Designing a minibinder against the LambdaCh01 terminase small subunit

The target was the terminase small subunit of prophage LambdaCh01, from Eubacterium, or possibly one domain of it. Small terminase subunits help phages recognize their DNA for packaging.

Target sequence: MTERLKKAVDKYIECGDKKEALAFGEYQMRSMYLFDRPEVKAYIESKNPKIATSDEILEYCSKIMRGEEEEPVPIKEKDEDGNTVITVLSQPVSLATRIKVAELLGKRNGTFSESKKTENVLPVVIKDDLYE

The site was mostly helical, running from Tyr12 to Glu20, Lys41 to Ile64 and Ala96 to Arg108, with a strand around Pro74 and Lys76. The binder was a 68-residue protein with two helices.

Starting design: SEERRRLLEEKRRLQERFKEALERFFERILELESSGEDALEAFRAMLAAILEYFRRMRELNMRIVRAS

Backbone model:
């Protein structure tokens, strides 16, 4: 996979829009098929530490919504000797982001749940890179 | 400091761009699901975006503390 194509795919991951990604990589719109290439699909999948199903990804989003996924927030403190040290706190993702996730999950679940079977899969832990 | 202020603004923009990207990924997923198409690839791209967001946020938060 070329560096030019990597540039476009990385933009797609960042922005969620294939058209914007192609423009960023200096590709024409007729190049939309590049996202269907196996090498691009493998590259995107390589960004994940584990292969995940759609249900596992939705459960991860649900954990974000509930504040169960936390981000590290470093702060400066003074130790007992007066030296400045960095302490890392663990805090939920911002409230604004959690509200957006709830909105998106609610919109999808309203469409999906009307036709869904009652079977459920318990979530798989996919947060090994998110906790330190 | 001016560096700290700039980094805080970059953090705000990163959070906003992430919410926009999530909306775009969900919109694509809903479109695929409503047409009976497989959305797994779009789900995996969204997961990649979420993990990249956490990585960039971690780095940015550390830079902000060091600039304080």
């Amino acid at each position: 996979m070329t560096e030019r194509l990597k540039k476009a795919v990385d933009k797609y991951i960042e922005c969620g829009d294939k058209k914007e990604a192609l423009a960023f990589g200096e590709y024409q719109m007729r190049s939309m098929y590049l996202f269907d290439r196996p090498e691009v699909k493998a590259y995107i999948e390589s960004k994940n530490p584990k292969i995940a199903t759609s249900d596992e990804i939705l459960e991860y989003c649900s954990k974000i919504m509930r504040g169960e996924e936390e981000e590290p927030v470093p702060i400066k403190e003074k130790d007992e000797d007066g030296n400045t040290v960095i302490t890392v706190l663990s805090q939920p993702v911002s409230l604004a982001t959690r509200i957006k996730v709830a909105e998106l999950l609610g919109k999808r679940n309203g469409t999906f749940s009307e036709s869904k079977k009652t079977e459920n899969v318990l979530p798989v832990v996919i947060k090994d890179d998110l906790y330190e | 400091s001016e560096e700290r202020r700039r980094l805080l603004e970059e953090k705000r923009r990163l959070q906003e761009r992430f919410k926009e990207a999530l909306e775009r990924f969900f919109e694509r997923i809903l479109e695929l699901e409503s047409s009976g198409e497989d959305a797994l690839e779009a789900f995996r791209a969204m997961l990649a975006a979420i993990l990249e967001y956490f990585r960039r946020m971690r780095e940015l938060n550390m830079r902000i503390v060091r600039a304080s």

All structures and effects on binding here came from prediction, and none were measured. Each variant made two swaps in the binder and was compared with the current lead, initially the starting design.

The first variant changed alanine 45 to leucine and leucine 47 to serine, and it ranked far lower. Ala45 had rested against the target's Tyr12, and Leu47 against its Asn48, Ile57 and Tyr60. No reliable complex was predicted. Leucine may have crowded the tyrosine, or the small, polar serine may have left a hydrophobic patch uncovered.

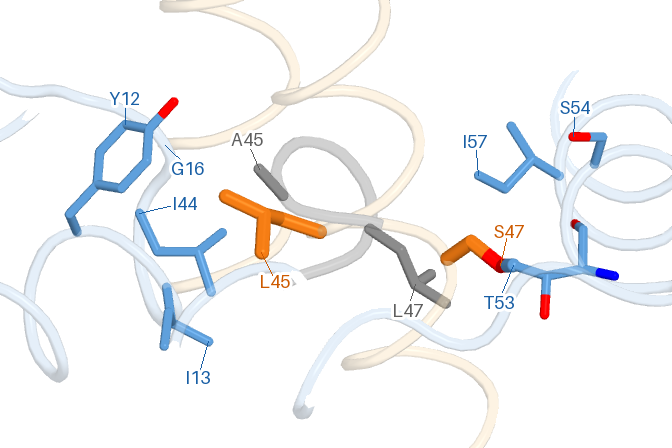
Leucine 47 to serine and alanine 45 to leucine near target Tyr12, Ile13 and Ile57, with old side chains gray, new ones orange and target residues blue. Here and below, any dashes link polar atoms that lie close in one sampled model; the text goes by what most predictions agree on, which may be fewer bonds.

Changing isoleucine 50 to phenylalanine and valine 65 to tyrosine was predicted to make binding much worse. Ile50 had touched the target's Tyr60, while Val65 lay against Pro74, Ile75, Lys76 and Ile86. The variant's placement was uncertain, but either ring could have been too large for space that suited a branched aliphatic side chain.

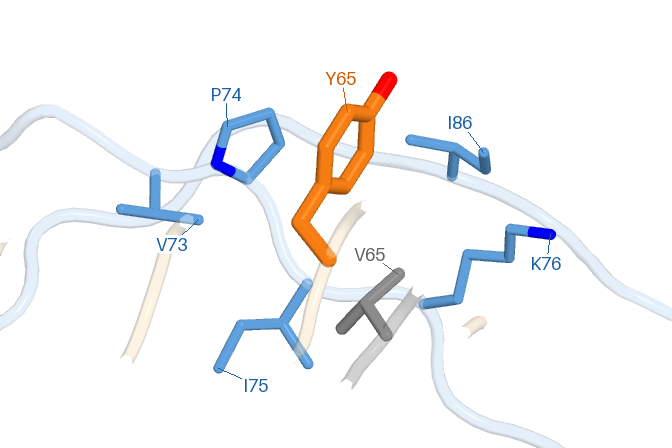
Valine 65 to tyrosine beside target Pro74, Ile75, Lys76 and Ile86.

With phenylalanine 54 to leucine and arginine 56 to lysine, the design came out far behind in the prediction. Phe54 had met the target's Glu71 and Val93, and Arg56 had formed a salt bridge with Glu14. Although both swaps were conservative, the binder could not be placed with confidence. Leucine covers less surface and lysine has a shorter reach, and either might have mattered.

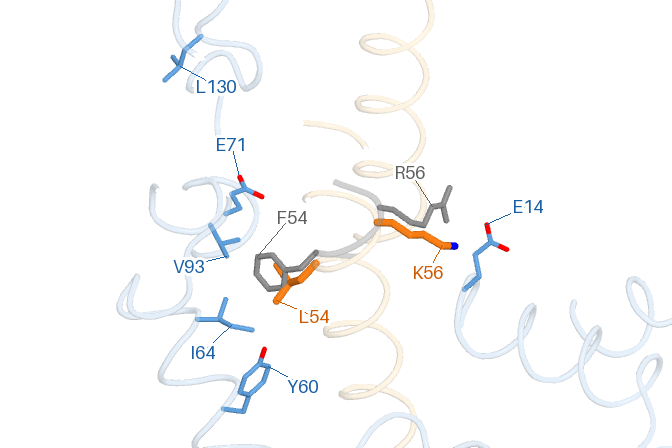
Phenylalanine 54 to leucine and arginine 56 to lysine, with target Glu14, Glu71 and Val93.

The next variant, leucine 30 to glutamate and leucine 51 to phenylalanine, ranked much lower. Leu30 had leaned on the target's Lys107 and Arg108, and Leu51 on Asn48 and Pro49. No dependable binding arrangement emerged. Glutamate might seem suited to basic neighbors, but lysine and arginine also have long hydrocarbon stems that a leucine can cover. Losing that contact, or adding bulk at 51, could explain the drop.

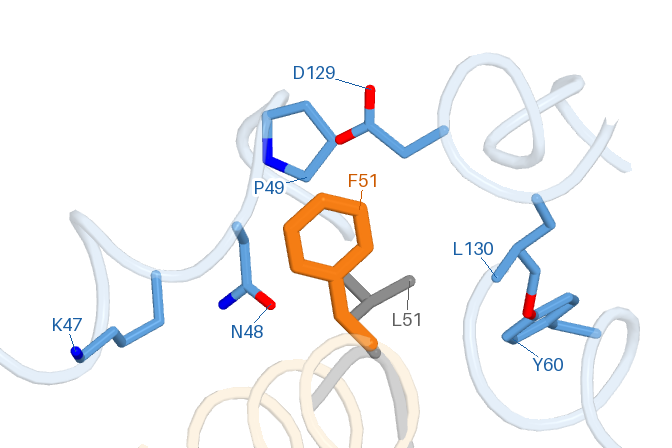
Leucine 51 to phenylalanine, laid onto the earlier design's pose near target Asn48, Pro49 and Tyr60.

Phenylalanine 25 to tyrosine, with leucine 30 to isoleucine, was predicted to bind better and became the current lead. Phe25 had sat against the target's Tyr12, Ile13 and Gly16. Tyr25 stayed against Tyr12 and Gly16 and added hydrogen bonds to the backbone of Tyr12 and Ile13, as its hydroxyl would allow. Ile30 kept Lys107 and Arg108 and also reached Thr111, while the binder's Arg28 gained a hydrogen bond to Tyr12. The new polar contacts plausibly helped, though neither swap was tested alone.

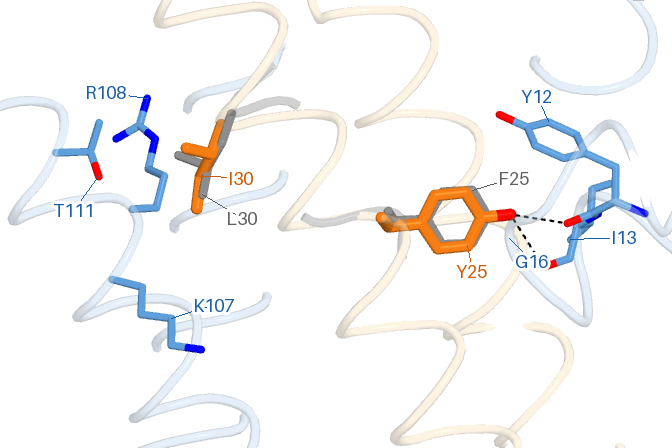
Phenylalanine 25 to tyrosine and leucine 30 to isoleucine, with target Tyr12, Ile13, Gly16, Lys107, Arg108 and Thr111.

A variant with glutamate 33 to aspartate and leucine 47 to alanine fell far behind that lead in the prediction. Glu33 had formed a salt bridge with the target's Arg108, and Leu47 had covered Ile57 and Tyr60. The resulting complex was too uncertain to interpret. Aspartate may have fallen short of the arginine, and alanine, like serine before it, would fill little of the leucine's space.

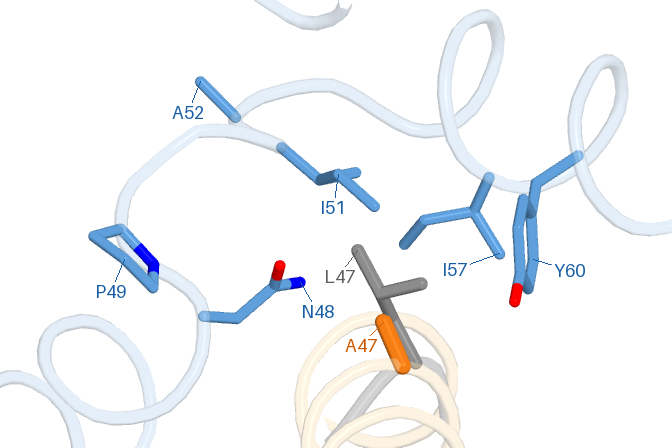
Leucine 47 to alanine near target Asn48, Ile57 and Tyr60.

Swapping arginine 24 to phenylalanine and tyrosine 25 to phenylalanine gave a far lower rank. Arg24 had made a hydrogen bond to the backbone of the target's Cys15 and a salt bridge with Glu20. Phenylalanine can form neither these nor the side-chain hydrogen bonds of Tyr25, and the predicted placement became unreliable. Since the starting design had tolerated Phe25, losing the arginine seemed the likelier cause.

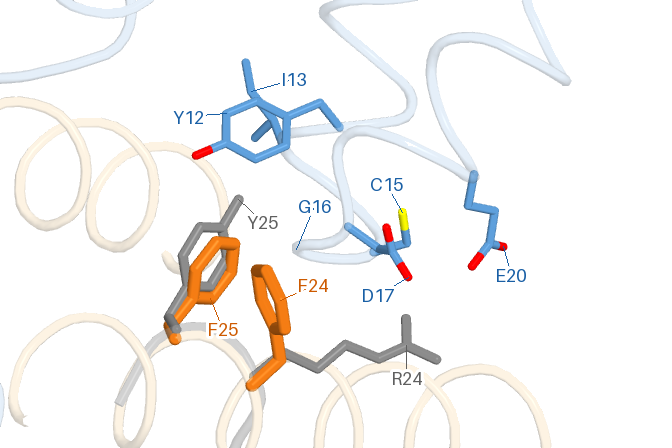
Arginine 24 to phenylalanine and tyrosine 25 to phenylalanine, laid onto the earlier design's pose by target Tyr12, Ile13, Cys15 and Glu20.

Alanine 48 to threonine, paired with arginine 56 to tyrosine, was predicted to bind much worse. Ala48 had sat against the target's Lys47, with its backbone hydrogen-bonded to the target's Asn48. No trustworthy complex was obtained. A branched threonine may not have fitted so close to the target, and an uncharged tyrosine could not replace Arg56's salt bridge to Glu14.

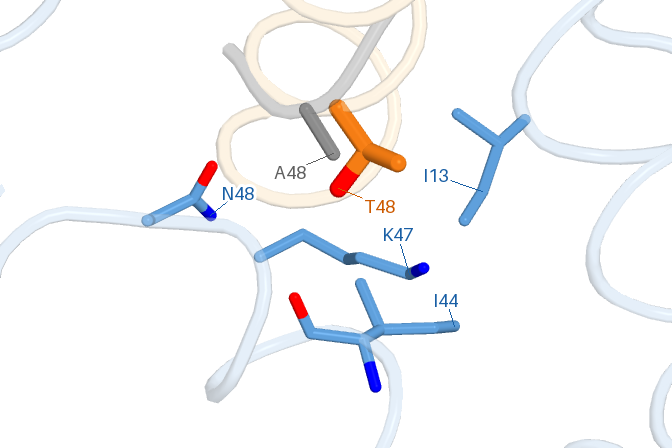
Alanine 48 to threonine, laid onto the earlier design's pose near target Ile13, Lys47 and Asn48.

The design also ranked far lower with phenylalanine 26 to tryptophan and arginine 44 to phenylalanine. Phe26 had nestled against the target's Leu104, Leu105 and Arg108. Arg44 had paired with Glu45 and hydrogen-bonded to the backbone of Ala52. The binder's position was left in doubt, perhaps because tryptophan outgrew the space by the leucines or because the arginine's polar links were gone.

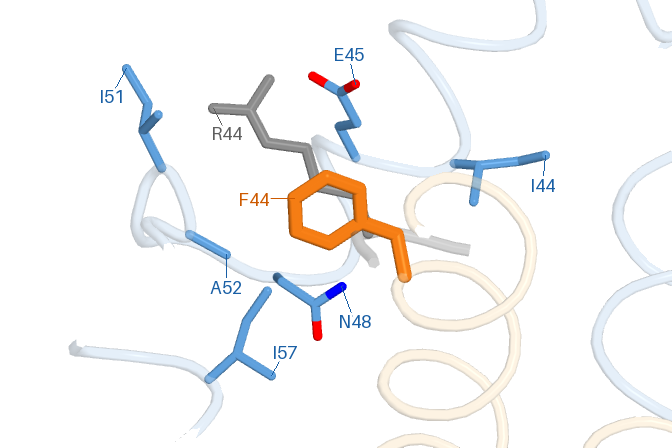
Arginine 44 to phenylalanine beside target Glu45, Asn48 and Ala52.

Arginine 17 to glutamate and glutamate 23 to histidine together came out far behind in the prediction. Arg17 had only grazed the target's Glu14, and Glu23 had rested on Leu104. These modest contacts did not explain why a convincing complex was lost, although a new negative charge near Glu14 may have been repulsive.

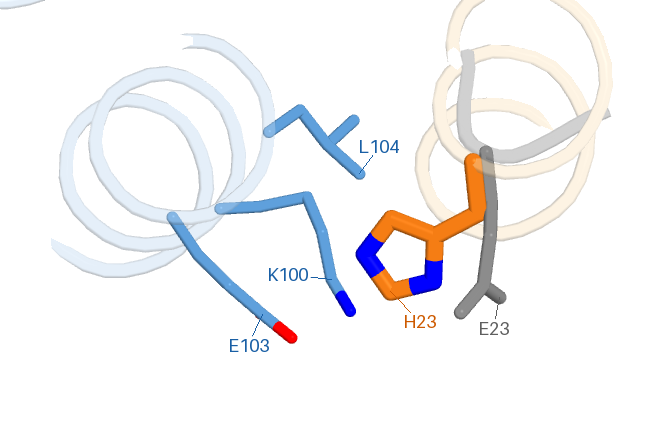
Glutamate 23 to histidine, laid onto the earlier design's pose near target Lys100, Glu103 and Leu104.

Changing tyrosine 25 to valine and alanine 48 to tyrosine led to much worse predicted binding. Valine lacked the ring and hydroxyl with which Tyr25 had engaged the target's Tyr12 and Ile13. Tyrosine, meanwhile, put a large group where Ala48 had closely approached the target's Lys47. With no firm placement to inspect, a gap at one position and crowding at the other were both plausible.

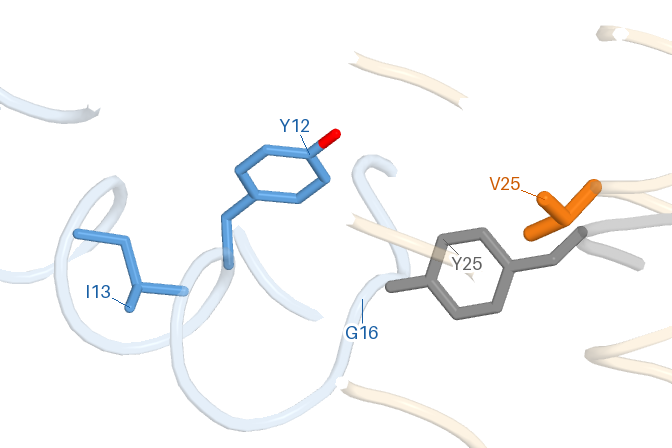
Tyrosine 25 to valine with target Tyr12, Ile13 and Gly16.

The variant carrying leucine 22 to valine and arginine 58 to lysine ranked much lower. Leu22 had brushed the target's Val101 and Leu104, and Arg58 had lain against Pro72. Such light contacts did not account for the uncertain complex that followed. Valine favors helices less than leucine does, so an effect on the binder's own fold was possible.

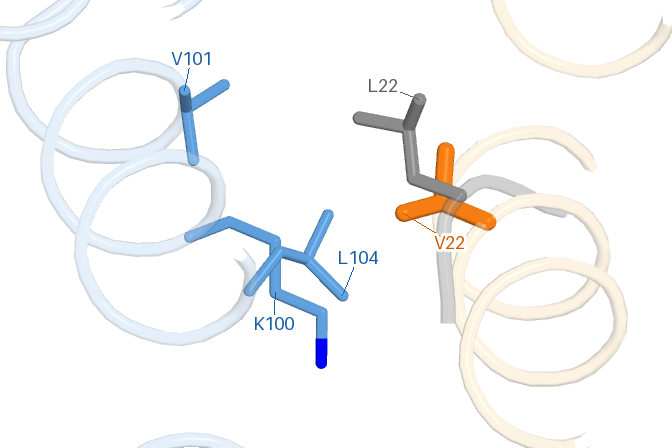
Leucine 22 to valine near target Lys100, Val101 and Leu104.

Tyrosine 53 to histidine and serine 68 to glutamine came out ahead in the prediction, and both were carried forward. Neither residue at 53 touched the target steadily. Gln68 kept the serine's backbone hydrogen bond to the target's Lys76 and also lay against that lysine, which its greater length probably allowed. Elsewhere, the binder's Phe18, Ile30 and Phe54 lost contact with Thr97, Thr111 and Glu69, respectively, so the contacts explained the gain only in part.

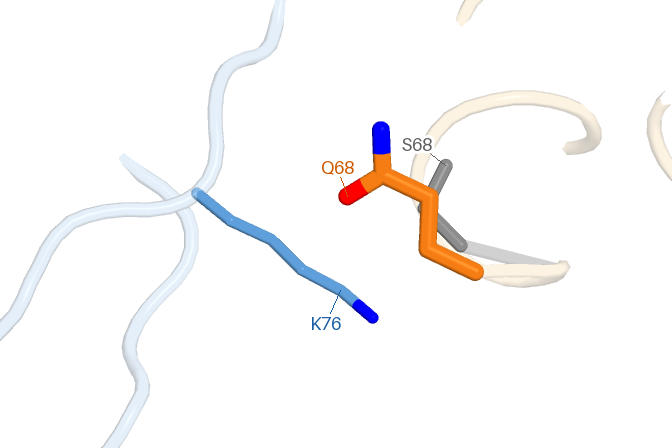
Serine 68 to glutamine beside target Lys76.

Leucine 22 to lysine, with arginine 66 to serine, was predicted to bind far worse than the new lead. Leu22 had been just within reach of the target's Val101 and Leu104, as had Arg66 of Lys76 and Ile86. The prediction settled on no reliable arrangement. A charge beside hydrophobic residues may have been costly, but the old contacts were too faint to establish a cause.

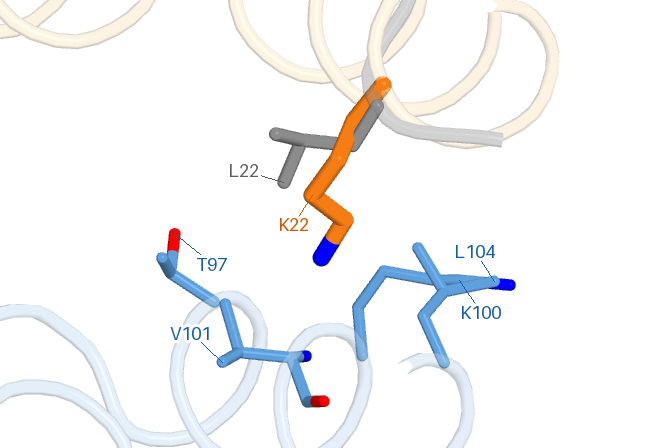
Leucine 22 to lysine, laid onto the earlier design's pose near target Lys100, Val101 and Leu104.

With lysine 19 to phenylalanine and arginine 66 to alanine, the design ranked higher and became the current lead. Lys19 had touched only the target's Lys100, whereas Phe19 spread across Ala96, Thr97 and Lys100. Ala66 made only a glancing contact with Lys76, and the binder's Glu41 gained a salt bridge to the target's Lys41. Broader nonpolar contact may have helped, as may removing positive charges near target lysines. The result also suggested that Arg66 had not been essential.

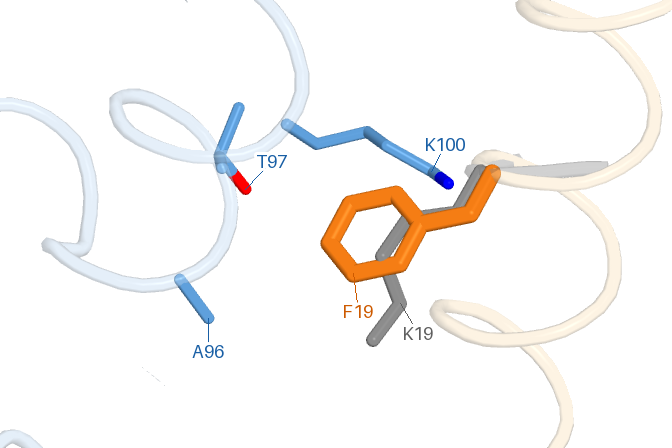
Lysine 19 to phenylalanine against target Ala96, Thr97 and Lys100.

Glutamate 33 to isoleucine and glutamine 68 to aspartate put the design far behind in the prediction. Isoleucine could not keep Glu33's salt bridge to the target's Arg108, and aspartate offered less length than Gln68 to lay along Lys76. Despite aspartate's complementary charge, no credible complex was predicted, and either swap could have been responsible.

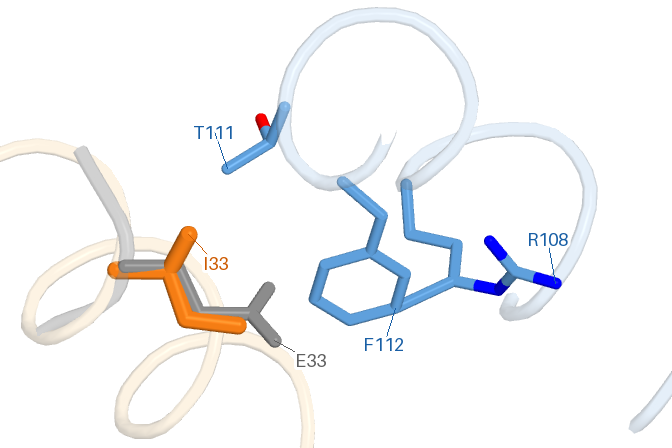
Glutamate 33 to isoleucine near target Arg108, Thr111 and Phe112.

The best design overall was the lead carrying Phe19, Tyr25, Ile30, His53, Ala66 and Gln68. It ranked far higher than the starting design, and its interface was predicted with confidence.

Final design: SEERRRLLEEKRRLQERFFEALERYFERIIELESSGEDALEAFRAMLAAILEHFRRMRELNMRIVAAQ

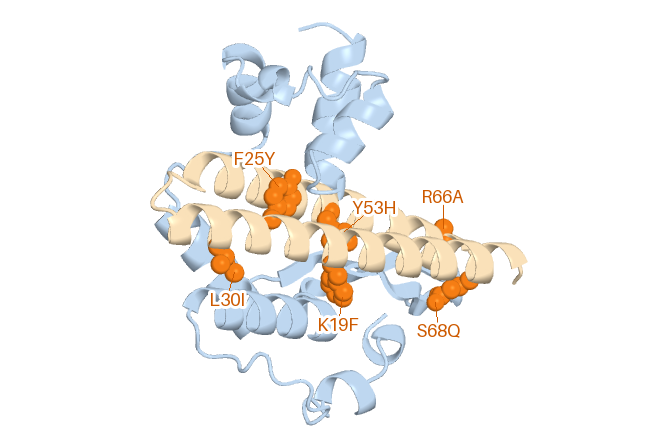
The final complex, with the target pale blue, the binder pale orange and side chains that differ from the start as orange spheres.

For this target, the predictions favored a hydrophobic interface flanked by long charged side chains, though paired swaps left each position's role an inference. On the binder's first helix, they favored Phe19 over the target's Ala96 to Lys100, Tyr25 bonding to the backbone of Tyr12 and Ile13, Phe26 on Leu104 and Leu105, and an aliphatic residue at 30 against Arg108. On the second, they favored Phe43, Leu47, Leu51 and Phe54 along the target's Ile57, Tyr60 and Ile64, small alanines at 45 and 48, and Val65 by Pro74, followed by a terminal glutamine along Lys76. The binder's Arg24, Glu33, Arg44 and Arg56 paired with the target's Glu20, Arg108, Glu45 and Glu14, respectively. The predictions argued against shortening or neutralizing those charged residues, shrinking Leu47, replacing Leu22, or adding bulk at 26, 45, 48, 50, 51 or 65.